The target is DNA-directed RNA polymerase subunit Rpo4, from the TACK group.

Target sequence: MSEEVGRKILGKEPISIPELKEILDSLDIPDEELPPITIKVKEYINKFSKITPEKAKSLKRKLMELDGVDEEKAVQIINILPRSTEEIKEIFYEKVILGDLPDKILNILKEEKVI

Starting minibinder sequence: MSEKELRERLIIEAADRYFDRAIAKGISEEDAIAMVAAGLSLFVLTPDGSIDEDEFFRAAKLQLRRNR

A model of the two together, with the target as the first chain:
Amino acid sequence: MSEEVGRKILGKEPISIPELKEILDSLDIPDEELPPITIKVKEYINKFSKITPEKAKSLKRKLMELDGVDEEKAVQIINILPRSTEEIKEIFYEKVILGDLPDKILNILKEEKVI
Amino acid sequence: MSEKELRERLIIEAADRYFDRAIAKGISEEDAIAMVAAGLSLFVLTPDGSIDEDEFFRAAKLQLRRNR
Repeated sequence: MSEEVGRKILGKEPISIPELKEILDSLDIPDEELPPITIKVKEYINKFSKITPEKAKSLKRKLMELDGVDEEKAVQIINILPRSTEEIKEIFYEKVILGDLPDKILNILKEEKVI
Repeated sequence: MSEKELRERLIIEAADRYFDRAIAKGISEEDAIAMVAAGLSLFVLTPDGSIDEDEFFRAAKLQLRRNR
């Protein structure tokens, strides 16, 4: 049972970049033993992560309340923090018809003050 | 090893593999780091450790545009 959780997380369970920061900051490996790429990724995330992991988790749940927003899309929205419906439509590139979903997403982002 | 430790080590390994794949496609080192962050975020690594290249580059493309 517990082993499936690990595989699920690595295979098909997306986590937002703010949450990834939480994981990388909690590594039990000293920085001097980390691979150089991992260190550079930590630096990138620290520079460009604009919201806390807790805010990201809350926002993910709120976005997923919308019909048509699965976990992968919610995470992409959080990672990008789009400022226009056109940017949101790029996230949903594979869908032909979105209706008012981009407007609803943009409103949530504004209400949560992440944009 | 705990499940947490295994996950952390696989994340580190995946970062190297995503970076190498980006460099092989001619991506600059700076942009490749942003792409690795996006790839790790979405866990596009397959269960057998191979990289789904189409999914990786698609997921990372929007992250690169945002950084500009």

All structures and outcomes below come from computed predictions, not from laboratory measurements.

Trial 1 introduces E3D/L42F, and the predicted effect is to reduce binding. In binder helix 1, Glu3 only grazes target Val5, and Asp3 has no lasting contact. In helix 2, Phe42 meets the same target residues as Leu42, Val75 and Gln76, so the ring may add bulk without benefit. The two effects cannot be separated here, and the starting design remains the parent sequence.

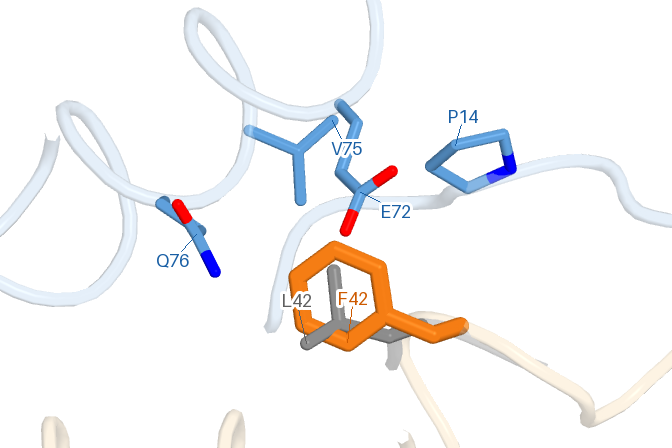
L42F is shown with the old side chain in gray, the new one in orange, and target Pro14, Glu72, Val75 and Gln76 in blue. The close-ups each come from a single predicted structure, whose polar contacts are dashed; the text goes by what most predictions agree on, which may be fewer bonds.

Given A37V/R58Y in trial 2, the binder is predicted to bind the target better. In helix 2, Val37 keeps alanine's contacts with target Tyr44 and Ile45 and also reaches Ile17 and Val41, apparently filling spare hydrophobic space. In helix 3, Tyr58 still lies against target Tyr93, but trades arginine's hydrogen bond to that residue for one to the backbone of target Glu90. Either mutation could carry the gain, and both enter the parent sequence.

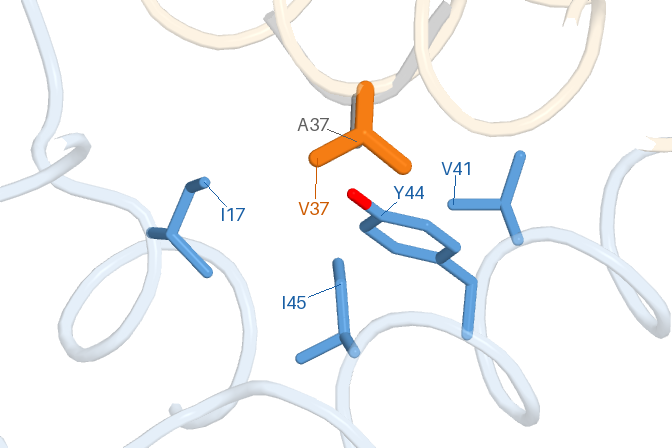
A37V is shown among target Ile17, Val41, Tyr44 and Ile45.

After L45F in trial 3, the modelled interface is more stable. Leu45, in the binder loop following helix 2, touches target Gly11 and Glu13. Phe45 rests against target Glu13 and Ile15 and forms a main-chain hydrogen bond with Glu13, while binder Thr46 and Pro47 settle onto target Lys12 and Gly11. The ring seems to seat the whole loop, and L45F joins the parent sequence.

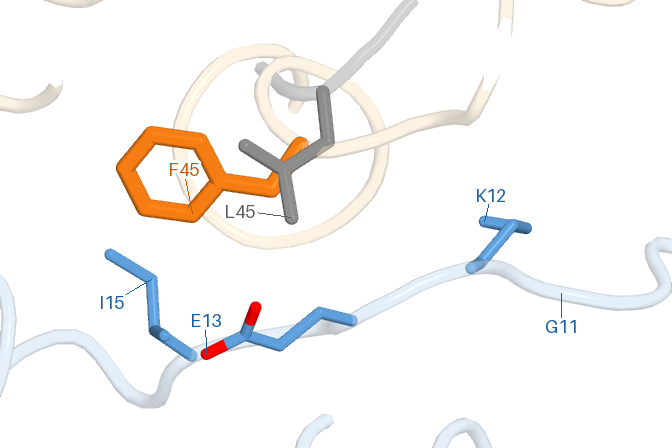
L45F is shown beside target Gly11, Lys12, Glu13 and Ile15.

With R7L/E29P in trial 4, the binder is expected to bind much less strongly. In helix 1, Arg7 loses its salt bridge to target Glu13, and Leu7 lies on target Ile9 and Ile23. Binder Ile11 moves from target Leu20 and Ile23 to Leu24. Binder position 29 has no lasting contact in either form, although proline might disturb helix 2. Neither mutation is kept.

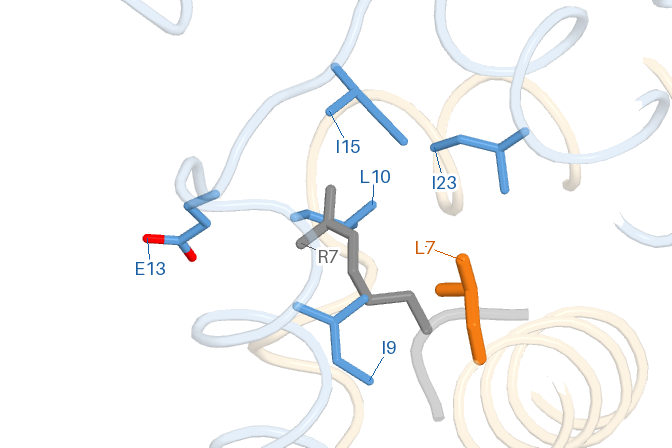
R7L is shown with target Ile9, Leu10, Glu13, Ile15 and Ile23.

For R66K in trial 5, predicted binding holds steady. Lysine preserves this helix 3 residue's packing and hydrogen bond with target Ile80 and adds a bond to the backbone of target Leu81. It also exchanges one positive neighbour, target Lys50, for another, Arg83. The surroundings appear roughly equivalent, and the parent sequence retains Arg66.

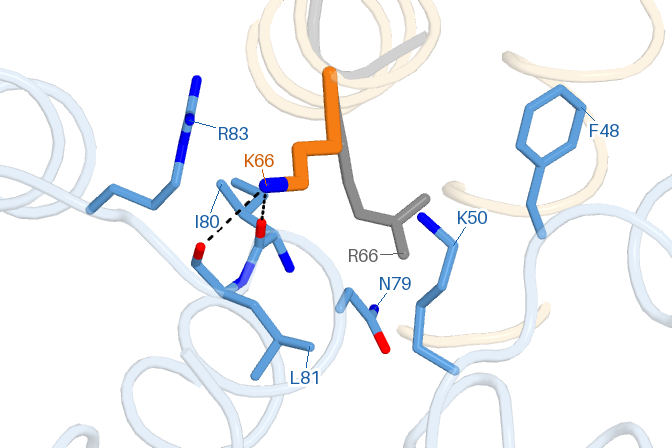
R66K is shown near target Lys50, Ile80, Leu81 and Arg83.

Trial 6 builds S41R from the parent sequence, and the variant is predicted to be by far the weaker binder. Ser41, in helix 2, hydrogen bonds to the backbone of target Ile15 and to target Asn79. The variant cannot be placed reliably on the target, so its contacts are unknown. A long, charged side chain probably does not fit this small polar site, and Ser41 stays.

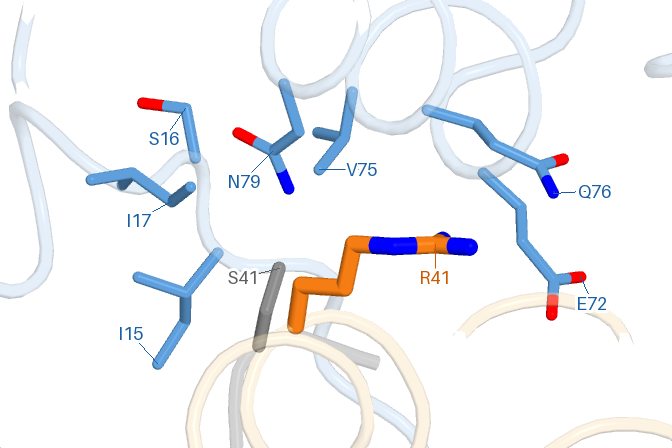
S41R is shown with target Ile15, Val75, Gln76 and Asn79.

What D52N does to predicted binding in trial 7 is essentially nothing. Neither aspartate nor asparagine at this binder loop position makes a persistent contact, which suggests that the charge matters little to the interface. The parent sequence is unchanged.

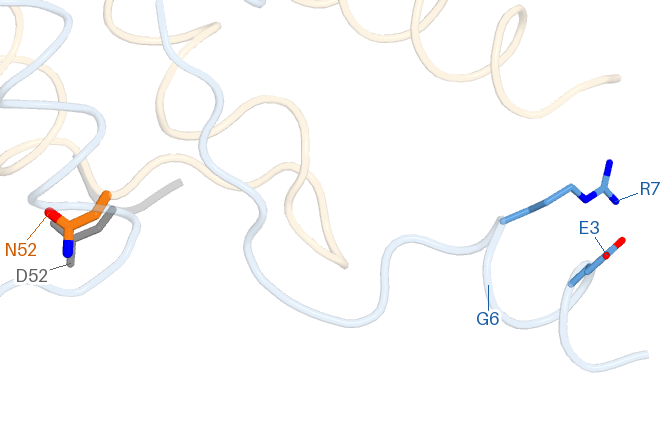
D52N is shown with target Glu3, Gly6 and Arg7.

If the binder is given R7L alone, as in trial 8, it is predicted to bind worse. Leu7 finds target Leu10 and Ile23, but these hydrophobic contacts apparently do not repay the lost salt bridge to target Glu13. Binder Ile11, Leu40 and Phe43 also lose packing, and Arg7 is retained. The drop is smaller than in trial 4, suggesting that E29P adds a cost there.

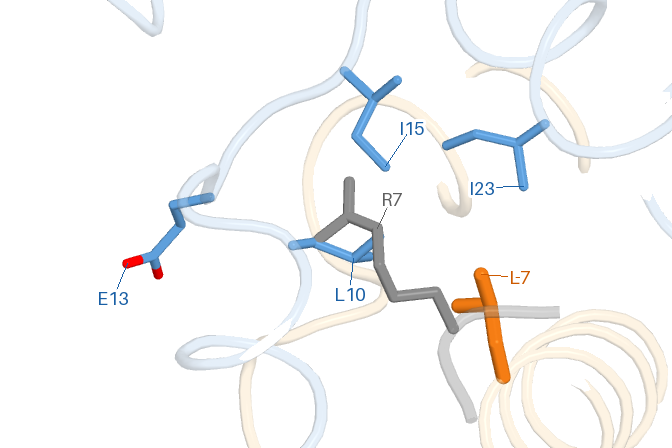
R7L is shown beside target Leu10, Glu13, Ile15 and Ile23.

The modelled interface after G49Q, in trial 9, is about as stable as before. This binder loop position stays clear of the target in both forms. Binder Phe43 loses contact with target Lys12, and binder Phe45 its hydrogen bond to target Glu13, so losing these interactions need not be costly in itself. The mutation is not adopted.

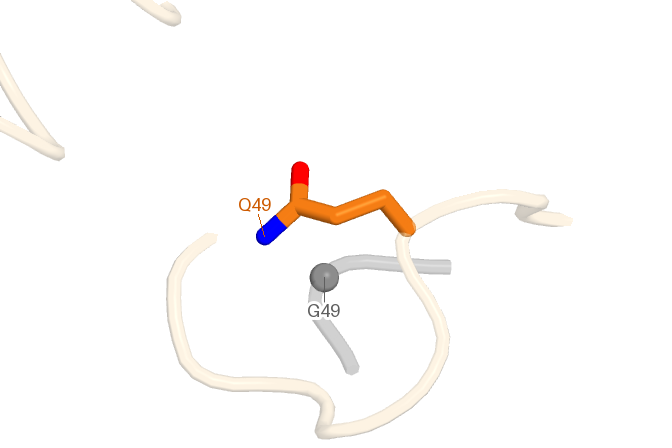
G49Q is shown with no target residue near enough to draw.

Mutated by A34V/P47M in trial 10, the binder is expected to bind about as strongly. In helix 2, Val34 leans on target Tyr44 as alanine does, while binder Ile33 loses touch with that ring. In the loop, Met47 replaces proline's packing against target Gly11 with a main-chain hydrogen bond. These changes may be neutral or may offset one another, and the parent sequence stands.

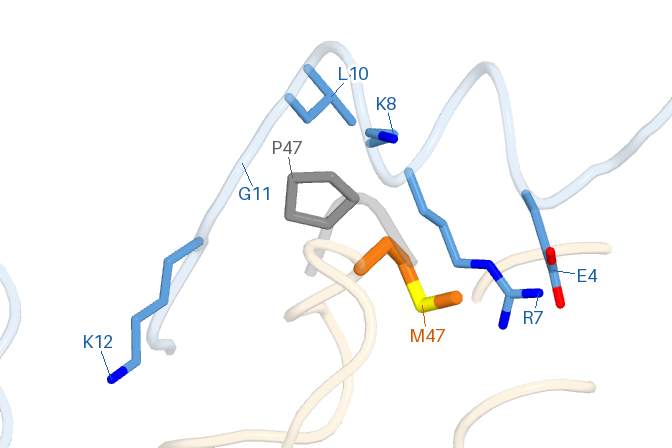
P47M is shown near target Leu10, Gly11 and Lys12.

For F45Y/N67M in trial 11, computed binding is much lower. Tyr45 hydrogen bonds to the target's Arg7, giving up target Ile15 and the main-chain bond to Glu13. The binder's own Arg7 loses its salt bridge, and its Thr46 and Pro47 lose their packing. In helix 3, Met67 still touches target Tyr44 and Phe48 but lacks asparagine's hydrogen bond to Tyr44. Either disruption could contribute, and both mutations are discarded.

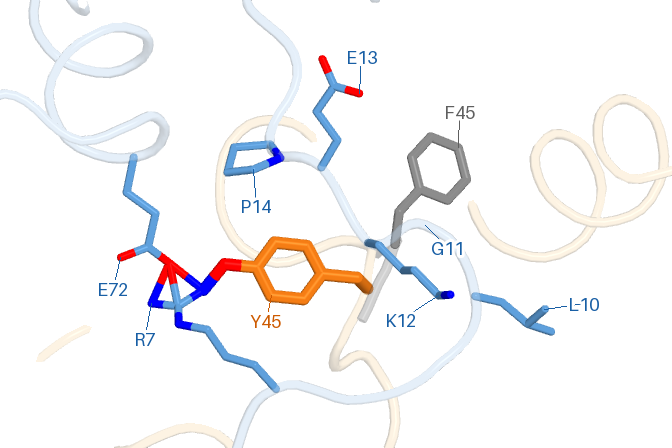
F45Y is shown with target Arg7, Gly11, Lys12 and Glu13.

The A34G/R66E variant of trial 12 is predicted to be neither stronger nor weaker than the parent sequence. Gly34 only brushes target Tyr44. Glu66 remains against target Ile80, but loses the hydrogen bond to its backbone and sits near the like charge of target Glu87. The contacts do not explain why this costs so little. Neither mutation is carried forward.

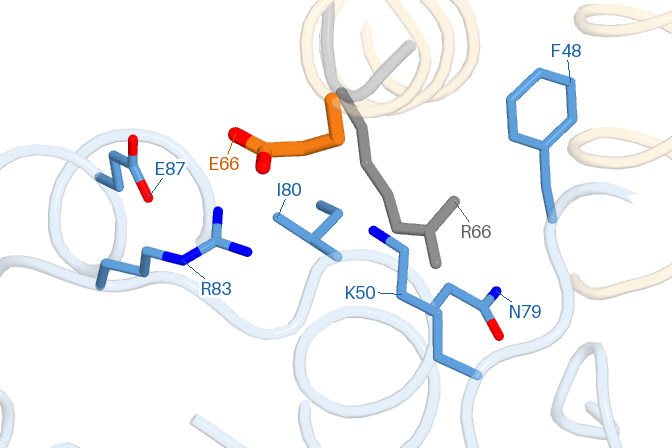
R66E is shown near target Lys50, Ile80, Arg83 and Glu87.

In trial 13, the predicted effect of S41F is to reduce binding sharply. Phe41 keeps the main-chain bond to target Ile15 and presses against target Ile15, Val75 and Gln76, but cannot make the serine hydroxyl's bonds to Ile15 and Asn79. Binder Leu42 also loses target Gln76. Together with S41R, this points to a need for a small polar residue, and serine stays.

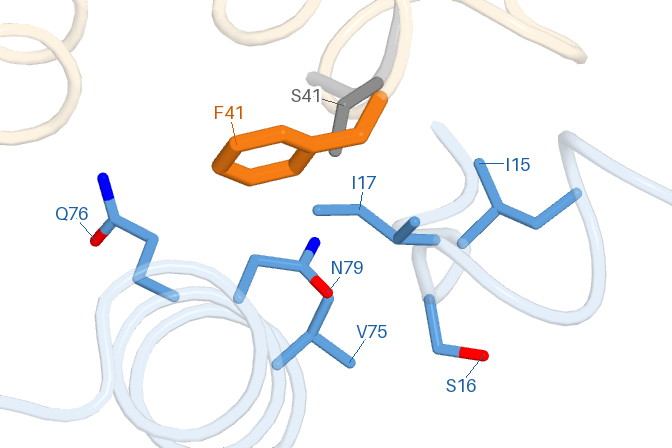
S41F is shown among target Ile15, Val75, Gln76 and Asn79.

Given L42F alone in trial 14, the binder is expected to bind worse. Phe42 adds target Pro14 and Glu72 to leucine's partners, Val75 and Gln76. However, binder Val37 loses target Val41, and binder Gln63 loses its hydrogen bond to the backbone of target Asn79. The larger residue may unsettle the surrounding fit, which would agree with trial 1. Leu42 is retained.

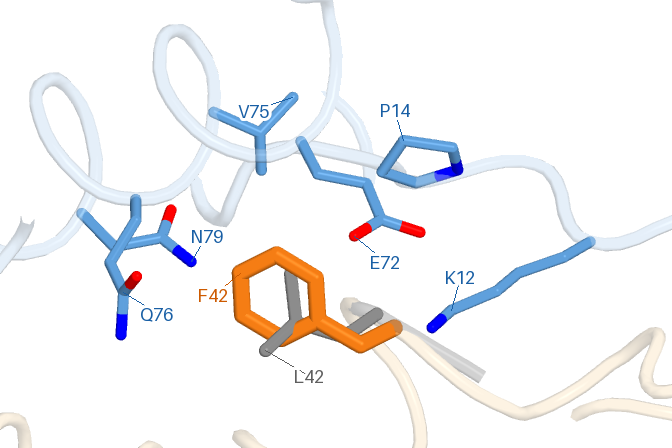
L42F is shown with target Pro14, Glu72, Val75, Gln76 and Asn79.

After F43L in trial 15, the interface is predicted to be less stable. Phe43, late in helix 2, lies against target Lys12, whereas Leu43 finds no lasting partner, and binder Thr46 also loses that lysine. A broad ring probably reaches the lysine's hydrocarbon stem where leucine falls short. The parent sequence keeps Phe43.

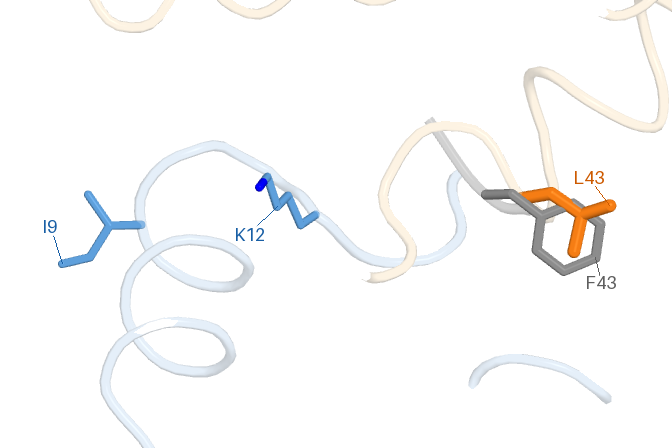
F43L is shown beside target Ile9 and Lys12.

With E55R in trial 16, the binder is expected to bind less strongly. Glu55, in helix 3, forms a salt bridge with target Lys12 despite lying near target Glu72. Arg55 pairs with Glu72 instead, and binder Phe43 loses its hold on Lys12. The lysine seems the more valuable partner, perhaps because it lies in the segment that the binder loop grips. Glu55 stays.

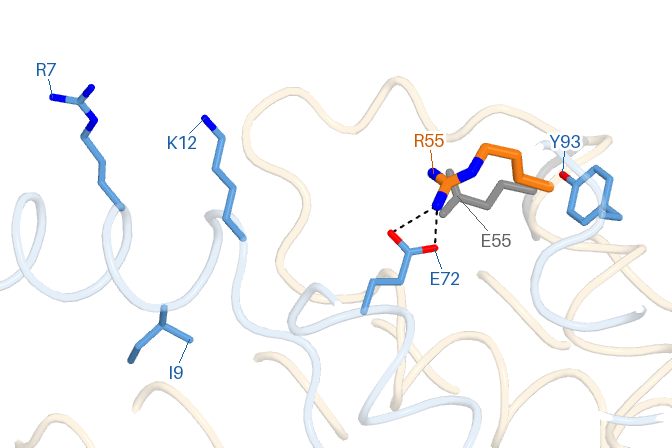
E55R is shown with target Lys12, Glu72 and Tyr93.

For A34Y/F45Y in trial 17, predicted binding is far lower. Tyr34 keeps target Tyr44 and adds Phe48, but Tyr45 leaves target Glu13 and Ile15 for Leu10, and binder Arg7 again loses its salt bridge. The resemblance to trial 11 suggests that a hydroxyl displaces the ring at position 45, although neither trial isolates F45Y. The pair is not kept.

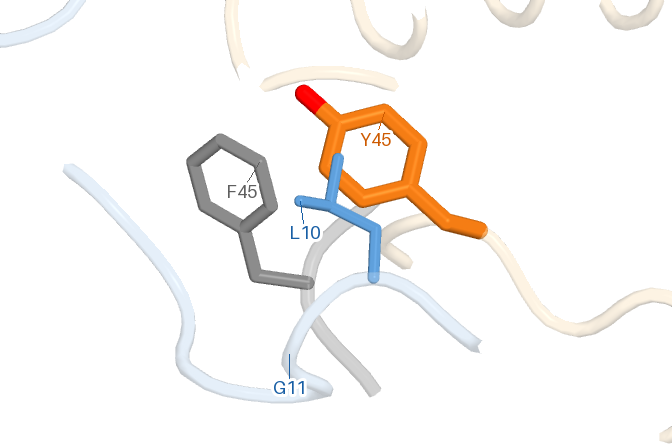
F45Y is shown near target Leu10 and Gly11, with the old binder superimposed on the new pose.

Trial 18 builds F43I from the parent sequence, giving what is modelled as a much weaker binder. Like leucine, Ile43 fails to hold target Lys12. Binder Leu40 also loses target Val41, and binder Phe45 its bond to target Glu13. The contacts do not clearly explain the larger penalty, though isoleucine's branching near the backbone may suit this helix end poorly. Phe43 remains.

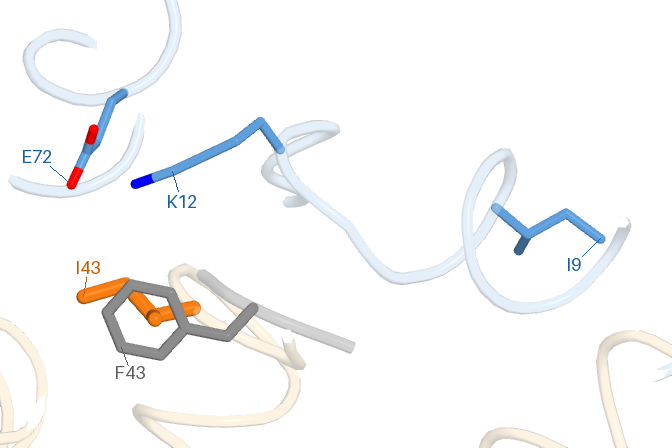
F43I is shown with target Ile9, Lys12 and Glu72.

In trial 19, E55K/Y58R is predicted to reduce binding. Lys55 switches the salt bridge from target Lys12 to Glu72, as arginine does. Arg58 still touches target Tyr93 but lacks tyrosine's bond to the backbone of target Glu90. The binder shifts on the target, and its Arg7 parts from target Glu13. The charge reversal is a plausible cause, but the reversion at position 58 may contribute, and neither is adopted.

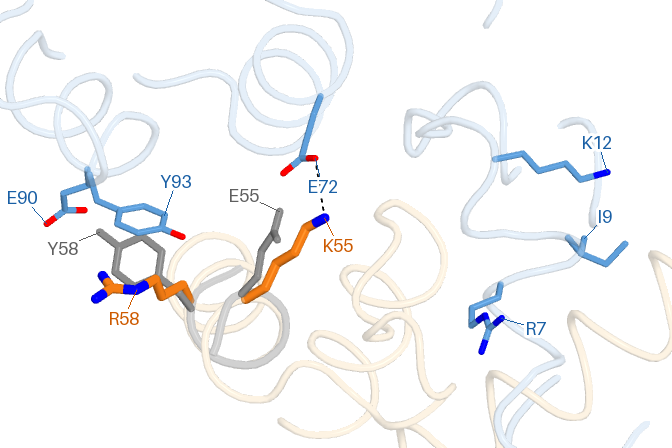
E55K/Y58R is shown with target Lys12, Glu72, Glu90 and Tyr93.

The best design overall carries A37V/L45F/R58Y. Its interface is modelled with confidence, and it is predicted to bind far better than the starting design.

Final sequence: MSEKELRERLIIEAADRYFDRAIAKGISEEDAIAMVVAGLSLFVFTPDGSIDEDEFFYAAKLQLRRNR

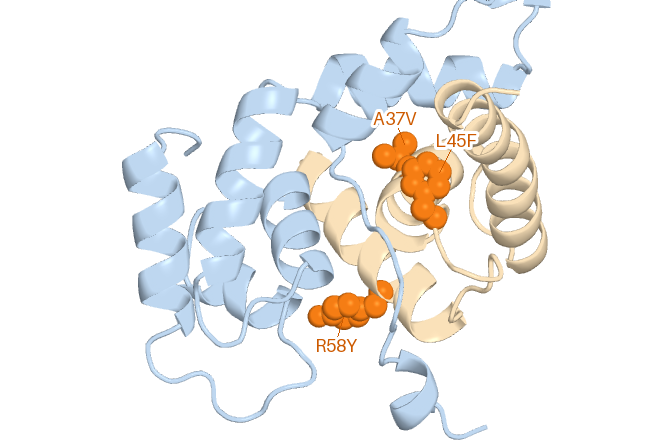
The final complex shows the target in pale blue and the binder in pale orange, with side chains that differ from the start as orange spheres.

The predictions favor a binder whose helix 2 matches the target closely in side-chain size. Val37 suits the hydrophobic patch of target Ile17, Val41, Tyr44 and Ile45, although its benefit is seen only together with Tyr58 in helix 3, which meets target Glu90 and Tyr93. Binder position 41 calls for a small hydrogen-bonding serine facing target Ile15 and Asn79, and position 42 for leucine against target Val75 and Gln76.

Along the target loop from Gly11 to Ile15, the predictions favor aromatic rings supported by complementary charges: binder Phe43 and Glu55 at target Lys12, and binder Phe45 and Arg7 at target Glu13. They disfavor bulky residues at binder position 41, phenylalanine at 42, leucine or isoleucine at 43, leucine at 7, a positive charge at 55 and probably tyrosine at 45. Binder positions 34, 47, 49, 52 and 66 accept at least some substitutions, with no predicted gain.